The target is the ribosomal silencing factor RsfS from Aquificota.

Target sequence: MATIEKLKTALQAASDKKAEEPVILDLRKLSALADFFLIISSSSDIHGRTIADEITKRLKEKGTIPLSVEGYDLGNWILIDYGDIIIHIFRPETRELYGLENLWIDAPRIEPVELLK

Starting minibinder sequence: MKEIVSPGPYRYFLFKIKGAIKKLKRAGKDVTEAERLAREAEEVIRNPDSDAVTMMQALLKVLGAEAQ

The predicted pose of the binder on its target:
Amino acid sequence: MATIEKLKTALQAASDKKAEEPVILDLRKLSALADFFLIISSSSDIHGRTIADEITKRLKEKGTIPLSVEGYDLGNWILIDYGDIIIHIFRPETRELYGLENLWIDAPRIEPVELLK
Amino acid sequence: MKEIVSPGPYRYFLFKIKGAIKKLKRAGKDVTEAERLAREAEEVIRNPDSDAVTMMQALLKVLGAEAQ
Repeated sequence: MATIEKLKTALQAASDKKAEEPVILDLRKLSALADFFLIISSSSDIHGRTIADEITKRLKEKGTIPLSVEGYDLGNWILIDYGDIIIHIFRPETRELYGLENLWIDAPRIEPVELLK
Repeated sequence: MKEIVSPGPYRYFLFKIKGAIKKLKRAGKDVTEAERLAREAEEVIRNPDSDAVTMMQALLKVLGAEAQ
């Protein structure tokens, strides 16, 4: 499955489950960690797990499973690693604490609305 | 702030960072600082607090700089 199609599928799943404040960082020229981060906020630990479940469900329906899912049980930071895309589902306080999106302020961002078309 | 620390994703993300350091080293980049910070992060990982978060942030900044 192409990287952009994984990203679109994940973003649509998150949006349908009312994920908050999505940010997509394009890391292809800045980091060897992944090609993209998808960073989103959840309103509760349960809401975070619901978002994670929908993302993994829709990608699995398209033949793609993650390399790892971390932090699912606690829910304040759920990390889903697809290799080329790393998805971070944070409670707002945890998102602010780690500040991943602000560490590389010069990284290009993809506007979520452009992918949800 | 310190009470919102998630050891599982932290450990996994550190594992991914170490992989990125290896890729940069194979590409000929100087990763001396990133390797040092990664070792320090491992020492604090079993009991994460604000120092562990600050260490992760410093490591990510160095990784970005060394990738250039």

All structures and binding outcomes here are computed, and none has been measured.

## Round 1: Position 12

What happens when Tyr12Phe removes a hydroxyl from the binder's first helix? Computed binding goes down sharply. Tyr12 rests against the target's Ser68, Glu70, Leu79 and Asp81, and hydrogen-bonds to Asp81. Phenylalanine keeps the ring but cannot make that bond, and the variant has no reliable placement on the target, which suggests the hydroxyl is an anchor. The starting design remains the current lead.

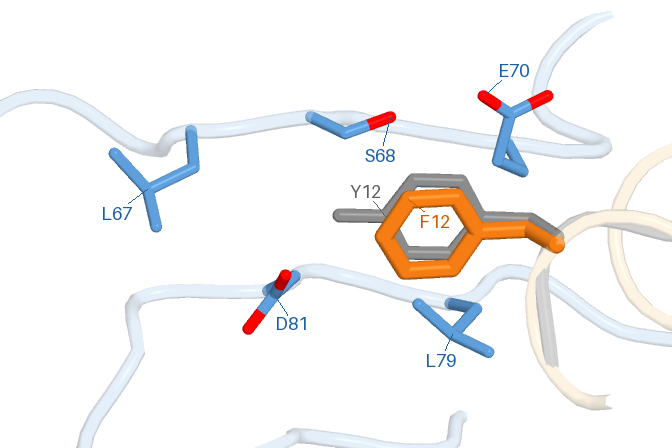
Tyr12Phe, with the old side chain in gray, the new one in orange, and target residues including Ser68, Glu70, Leu79 and Asp81 in blue. Each close-up shows one of several predicted models, with close polar atoms joined by dashes; the discussion ignores those that don't recur across predictions.

## Round 2: Positions 8, 12, 13 and 20

How does the first helix fare with Gly8Ser, Tyr12Lys, Phe13Tyr and Ala20Leu together? The predicted effect is strongly negative, and no dependable binding arrangement emerges. The binder loses the Tyr12 ring and adds a hydroxyl to Phe13, which sits in a largely hydrophobic pocket formed by the target's Leu33, Phe37, Trp77, Leu79, His88 and Leu100. Either could be costly, but this round cannot apportion the loss.

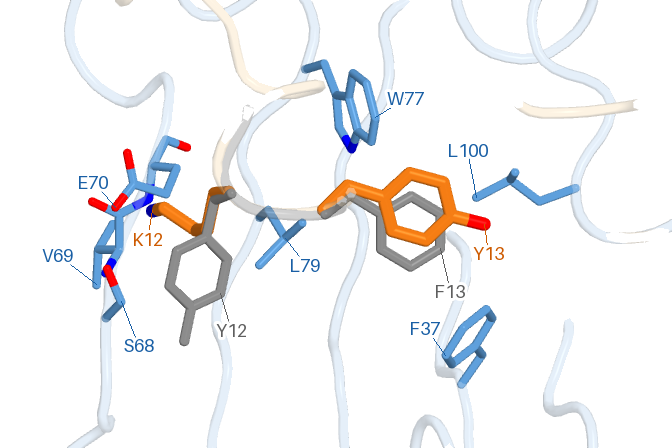
Phe13Tyr and Tyr12Lys, overlaid on the earlier design's pose, with target Phe37, Glu70, Trp77 and Leu79.

## Round 3: Position 20

What does Ala20Leu do alone? It is expected to hurt. Both the old alanine and the new leucine touch Ala32 and Leu33 in a target loop. The larger side chain finds no new partner, so its bulk may simply crowd a close fit.

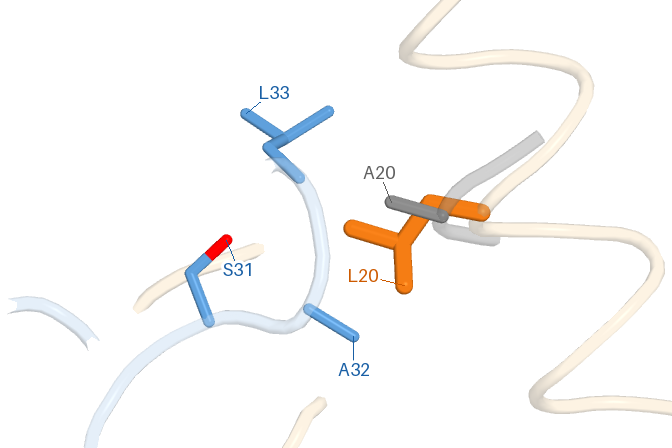
Ala20Leu beside target Ser31, Ala32 and Leu33.

## Round 4: Positions 8, 13, 57 and 63

What follows from combining Gly8Gln, Phe13Gly, Gln57Met and Leu63Phe? The set is predicted to destabilize the complex severely, leaving the binder's position uncertain. Glycine removes the pocket-filling ring of Phe13. In the binder's third helix, methionine cannot reproduce the hydrogen bonds from Gln57 to the backbone of target Leu97 and Tyr98. Both losses are plausible causes, though neither is isolated.

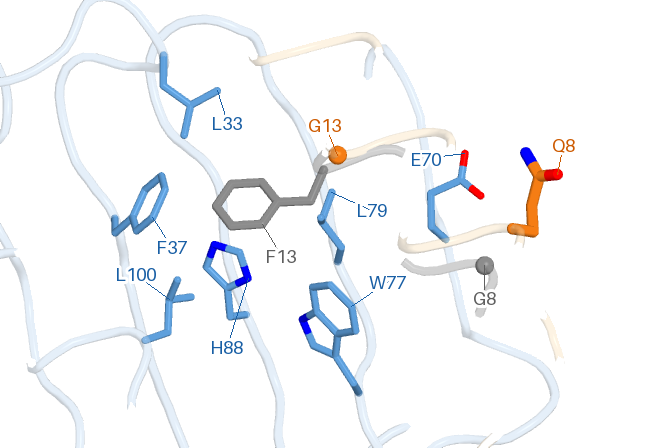
Phe13Gly and Gly8Gln with target Phe37, Glu70, Trp77 and Leu79.

## Round 5: Positions 12, 20, 60 and 63

Where do Tyr12Phe, Ala20Ile, Leu60Glu and Leu63Phe take the design? Computed binding falls far below that of the current lead, with no trustworthy model of the complex. Tyr12Phe was enough to do this alone. Leu60Glu also places a charge where the binder met the target's hydrophobic Leu103 and Trp104, which may add to the damage.

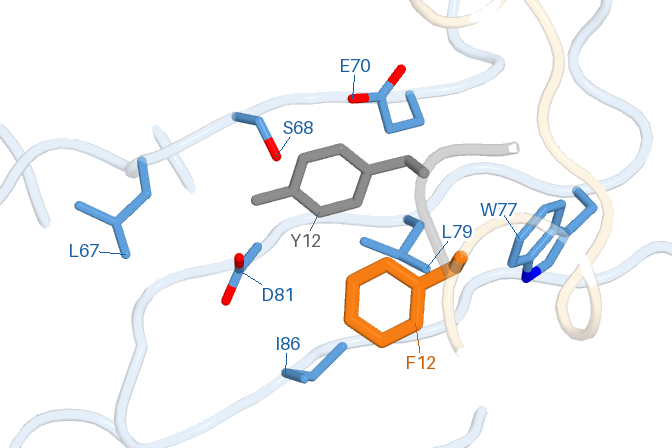
Tyr12Phe with target Ser68, Glu70, Trp77, Leu79 and Asp81.

## Round 6: Position 16

Does Lys16Arg, which keeps a positive charge in the first helix, make a difference? Computed binding goes up. Lysine forms a salt bridge with target Asp81. Arginine keeps that bridge, lies against Asp81 and adds hydrogen bonds to the backbone of target Leu33 and Gly83. Its broad guanidinium group can serve several acceptors at once, which probably explains the gain. This variant becomes the current lead.

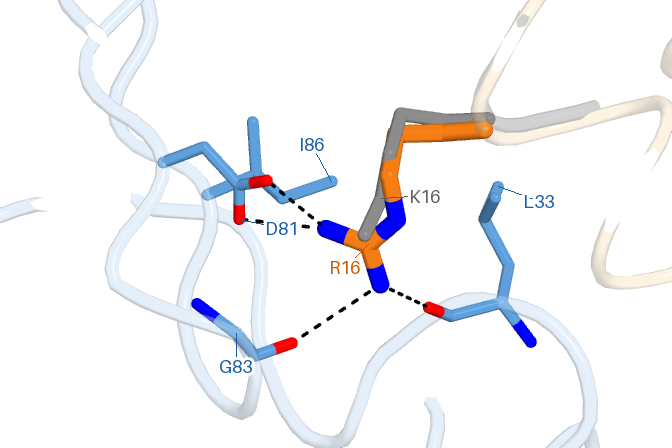
Lys16Arg among target Leu33, Asp81, Gly83 and Ile86.

## Round 7: Position 67

What comes of Ala67Met, near the end of the binder's third helix? Computed binding is essentially unchanged. Alanine only grazes target Leu30, and the longer, flexible methionine finds no lasting partner here. The substitution is not carried into the next round.

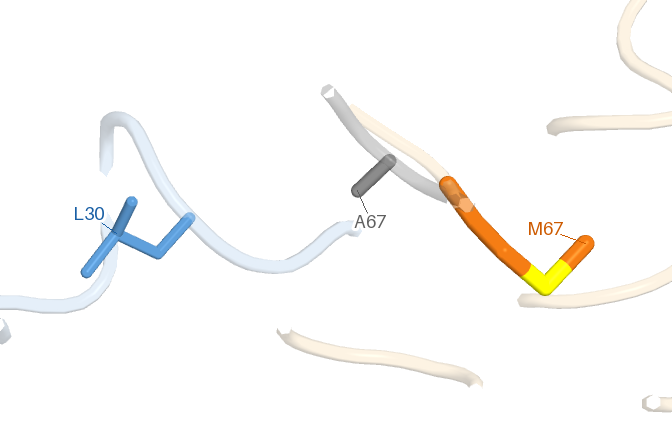
Ala67Met with target Leu30.

## Round 8: Position 6

How does Ser6Asp play out in the loop before the binder's first helix? It is computed to be favorable. Serine hydrogen-bonds to target Asn76 and touches Trp77, whereas aspartate lies against target Leu74 instead. These contacts do not readily explain the gain. Asp6 joins Arg16 in the current lead.

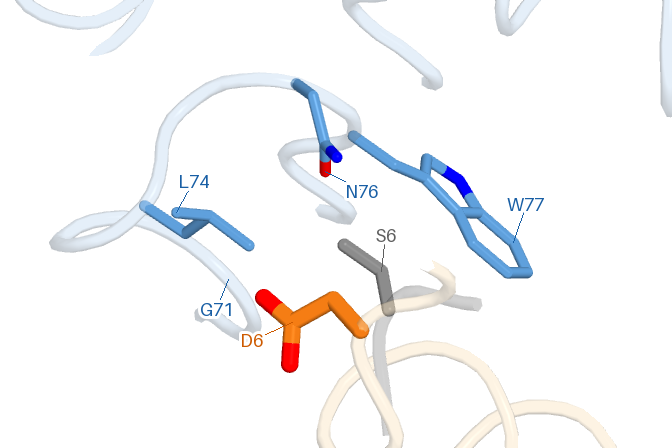
Ser6Asp with target Gly71, Leu74, Asn76 and Trp77.

## Round 9: Positions 1, 12, 13 and 60

What is the joint effect of Met1Leu, Tyr12Gly, Phe13Met and Leu60Phe? They are expected to hurt badly. Binder position 1 stays off the interface, while Gly12 loses everything the tyrosine held, including the bond to target Asp81. In the pocket, Met13 reaches the target's Phe37, Trp77 and Leu79 but misses His88 and Leu100. The binder's Phe60 keeps target Leu103 but loses Trp104. The whole binder shifts, and a few new contacts elsewhere apparently cannot compensate.

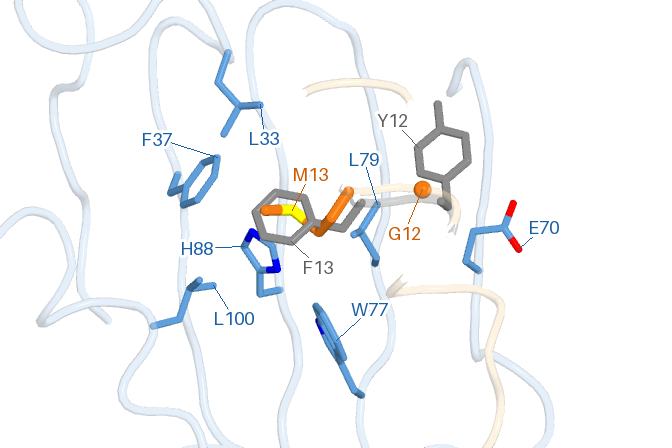
Phe13Met and Tyr12Gly with target Phe37, Glu70, Trp77, Leu79 and His88.

## Round 10: Position 53

What if Val53Trp puts a large ring on the third helix? The predicted effect is large and negative. Valine sits against target Leu97 and Tyr98. Tryptophan leaves Leu97, contacts the target's Trp77, Tyr98 and Leu100, and hydrogen-bonds to the Tyr98 backbone. However, binder Tyr10 loses touch with Tyr98, and binder Leu60 loses its backbone hydrogen bond to target Trp104. The ring may win its own contacts by disturbing the surrounding fit.

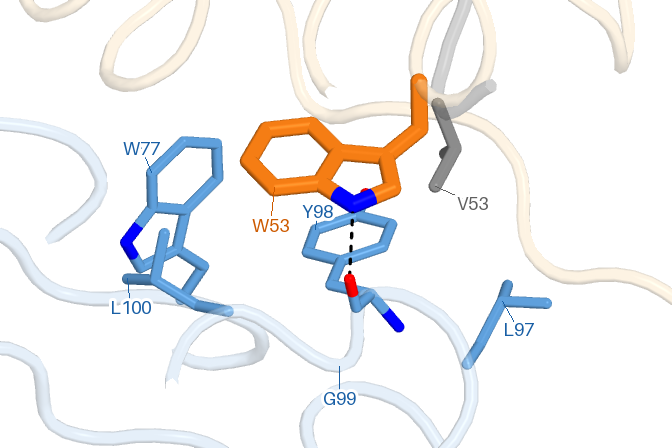
Val53Trp with target Trp77, Leu97, Tyr98 and Leu100.

## Round 11: Position 13

How does Phe13Leu, an exchange of hydrophobic side chains, compare with the current lead? It is computed to be unfavorable. Phenylalanine spans the target's Phe37, Trp77, Leu79, His88 and Leu100, while leucine reaches only Trp77. The pocket seems to need the size and flat shape of the ring as well as its hydrophobicity.

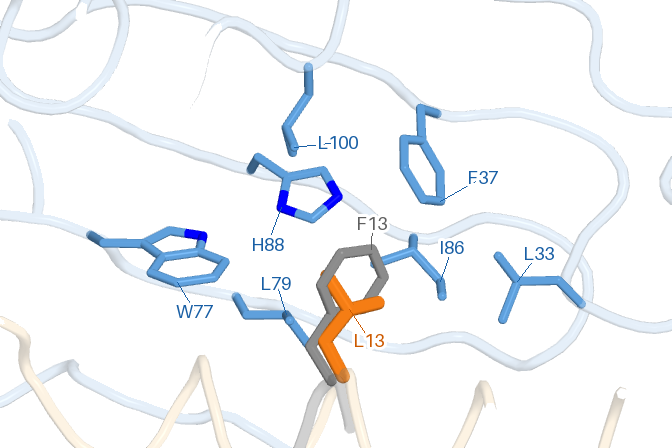
Phe13Leu with target Phe37, Trp77, Leu79, His88 and Leu100.

## Round 12: Position 10

What happens when Tyr10Phe removes a different hydroxyl from the first helix? The predicted effect is neutral. Tyrosine touches target Trp77 and Tyr98, and phenylalanine retains the Tyr98 contact. Unlike the hydroxyl of binder Tyr12, this one appears dispensable. The current lead is unchanged.

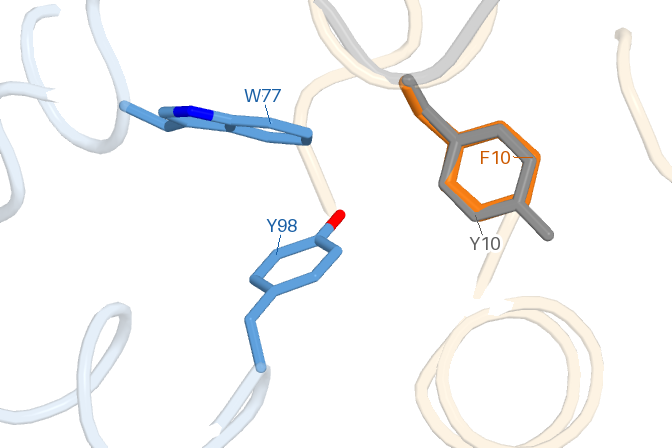
Tyr10Phe beside target Trp77 and Tyr98.

## Round 13: Position 52

Does trimming the third helix with Ala52Gly matter? Computed binding stays about level, so the current lead stands. Alanine has no consistent contact, and glycine just brushes target Tyr98. Elsewhere, binder Gln57 loses its hydrogen bonds to the target backbone and its contact with Leu103. In possible compensation, binder Tyr10 hydrogen-bonds to Tyr98, and the binder's Ile17 and Met56 meet target Leu33 and Trp77, respectively.

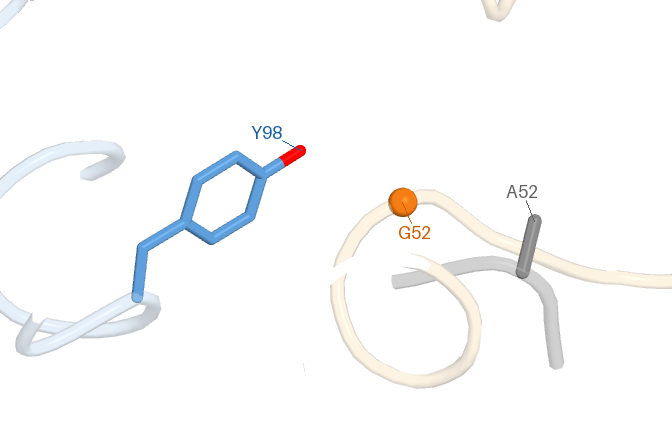
Ala52Gly with target Tyr98, the old binder overlaid on the new pose.

## Round 14: Position 20

What does the branched side chain of Ala20Ile bring? It is predicted to destabilize the complex greatly. Isoleucine touches target Ala32 and Leu33 just as alanine does, but binder Phe13 loses target Leu100, and binder Arg16 loses its packing against target Asp81 and its bond to Gly83. Together with the leucine result, this suggests that bulk here pushes the first helix out of its seat.

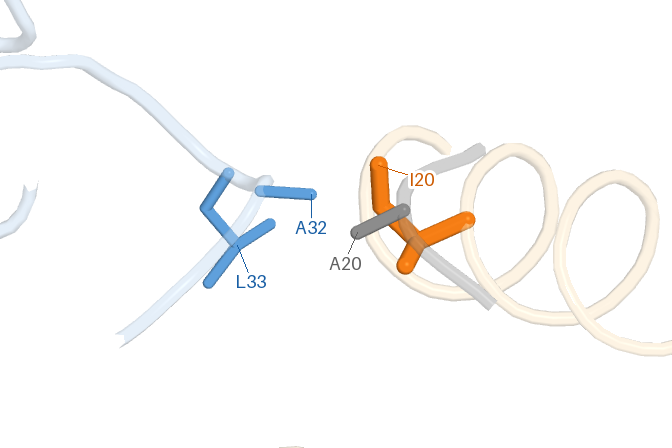
Ala20Ile beside target Ala32 and Leu33.

## Round 15: Position 13

How does the complex respond to Phe13Lys? Computed binding drops steeply, and the binder can no longer be placed with confidence. Lysine replaces the ring that lay among the target's Phe37, Trp77, Leu79, His88 and Leu100. Burying a charge in such nonpolar surroundings is likely to be expensive.

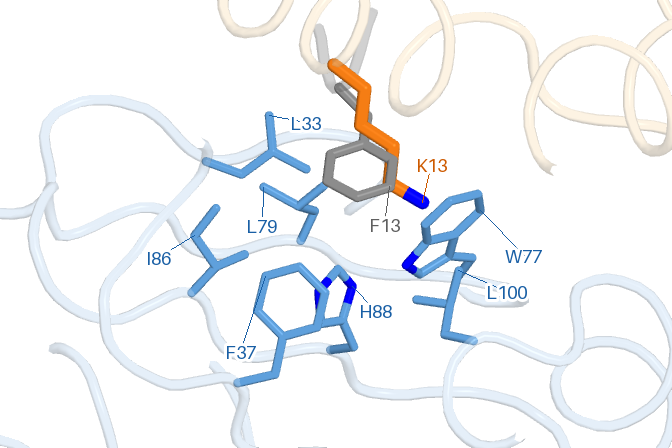
Phe13Lys with target Phe37, Trp77, Leu79, His88 and Leu100.

## Round 16: Positions 1, 10, 52 and 67

What results when Met1Ser, Tyr10Phe, Ala52Gly and Ala67Met arrive together? The combination is predicted to stabilize the complex, and all four are kept. Binder Met67 now settles against the target's Leu30, Ser31 and Trp104, and binder Phe10 touches target Trp77 and Tyr98. The binder's Gly52 skims that same tyrosine, while Ser1 stays off the interface. Binder Arg16, Met56 and Leu60 gain contacts with target Leu33, Trp77 and Leu100, respectively, although binder Gln57 again lets go.

Three of these substitutions were neutral alone, and Met1Ser was never tried separately. They may cooperate through a small adjustment in packing, but none can take sole credit.

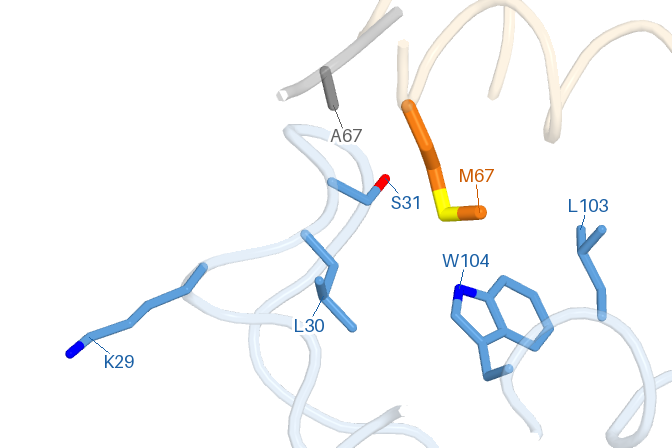
Ala67Met with target Leu30, Ser31, Leu103 and Trp104.

## What the predictions favor

The best design overall comes from round 16 and carries Met1Ser, Ser6Asp, Tyr10Phe, Lys16Arg, Ala52Gly and Ala67Met. Its computed binding is far better than that of the starting design.

Final sequence: SKEIVDPGPFRYFLFRIKGAIKKLKRAGKDVTEAERLAREAEEVIRNPDSDGVTMMQALLKVLGAEMQ

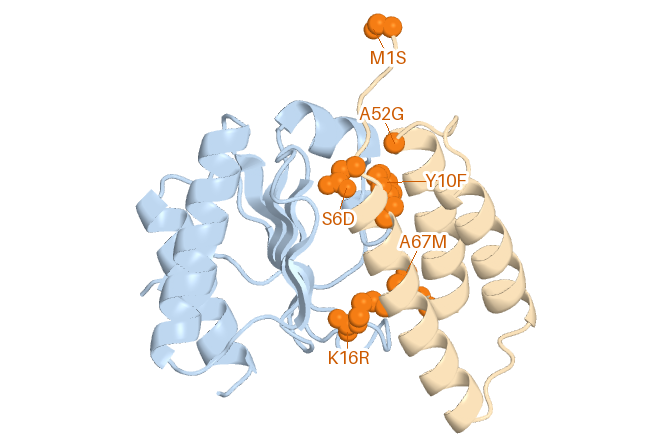
The whole final complex, with the target in pale blue, the binder in pale orange and side chains that differ from the start as orange spheres.

The predictions favor a binder anchored by three residues on its first helix. Tyr12 supplies a ring and a hydrogen bond to target Asp81. Phe13 fills the hydrophobic pocket around target Phe37, Trp77, Leu79 and Leu100. Arg16 pairs with Asp81 while also bonding to the target backbone.

Around these anchors, the models prefer aspartate to serine at binder position 6 and a small alanine at 20, and they accept either tyrosine or phenylalanine at 10. On the third helix, Val53, Met56, Leu60 and Leu63 form a hydrophobic face against the target's Leu97, Tyr98, Leu103 and Trp104. Binder Met67 extends that face, though a gain appears only alongside other substitutions.

The predictions argue against removing the hydroxyl at binder position 12, putting a smaller or charged side chain at 13, adding bulk at 20 or placing tryptophan at 53.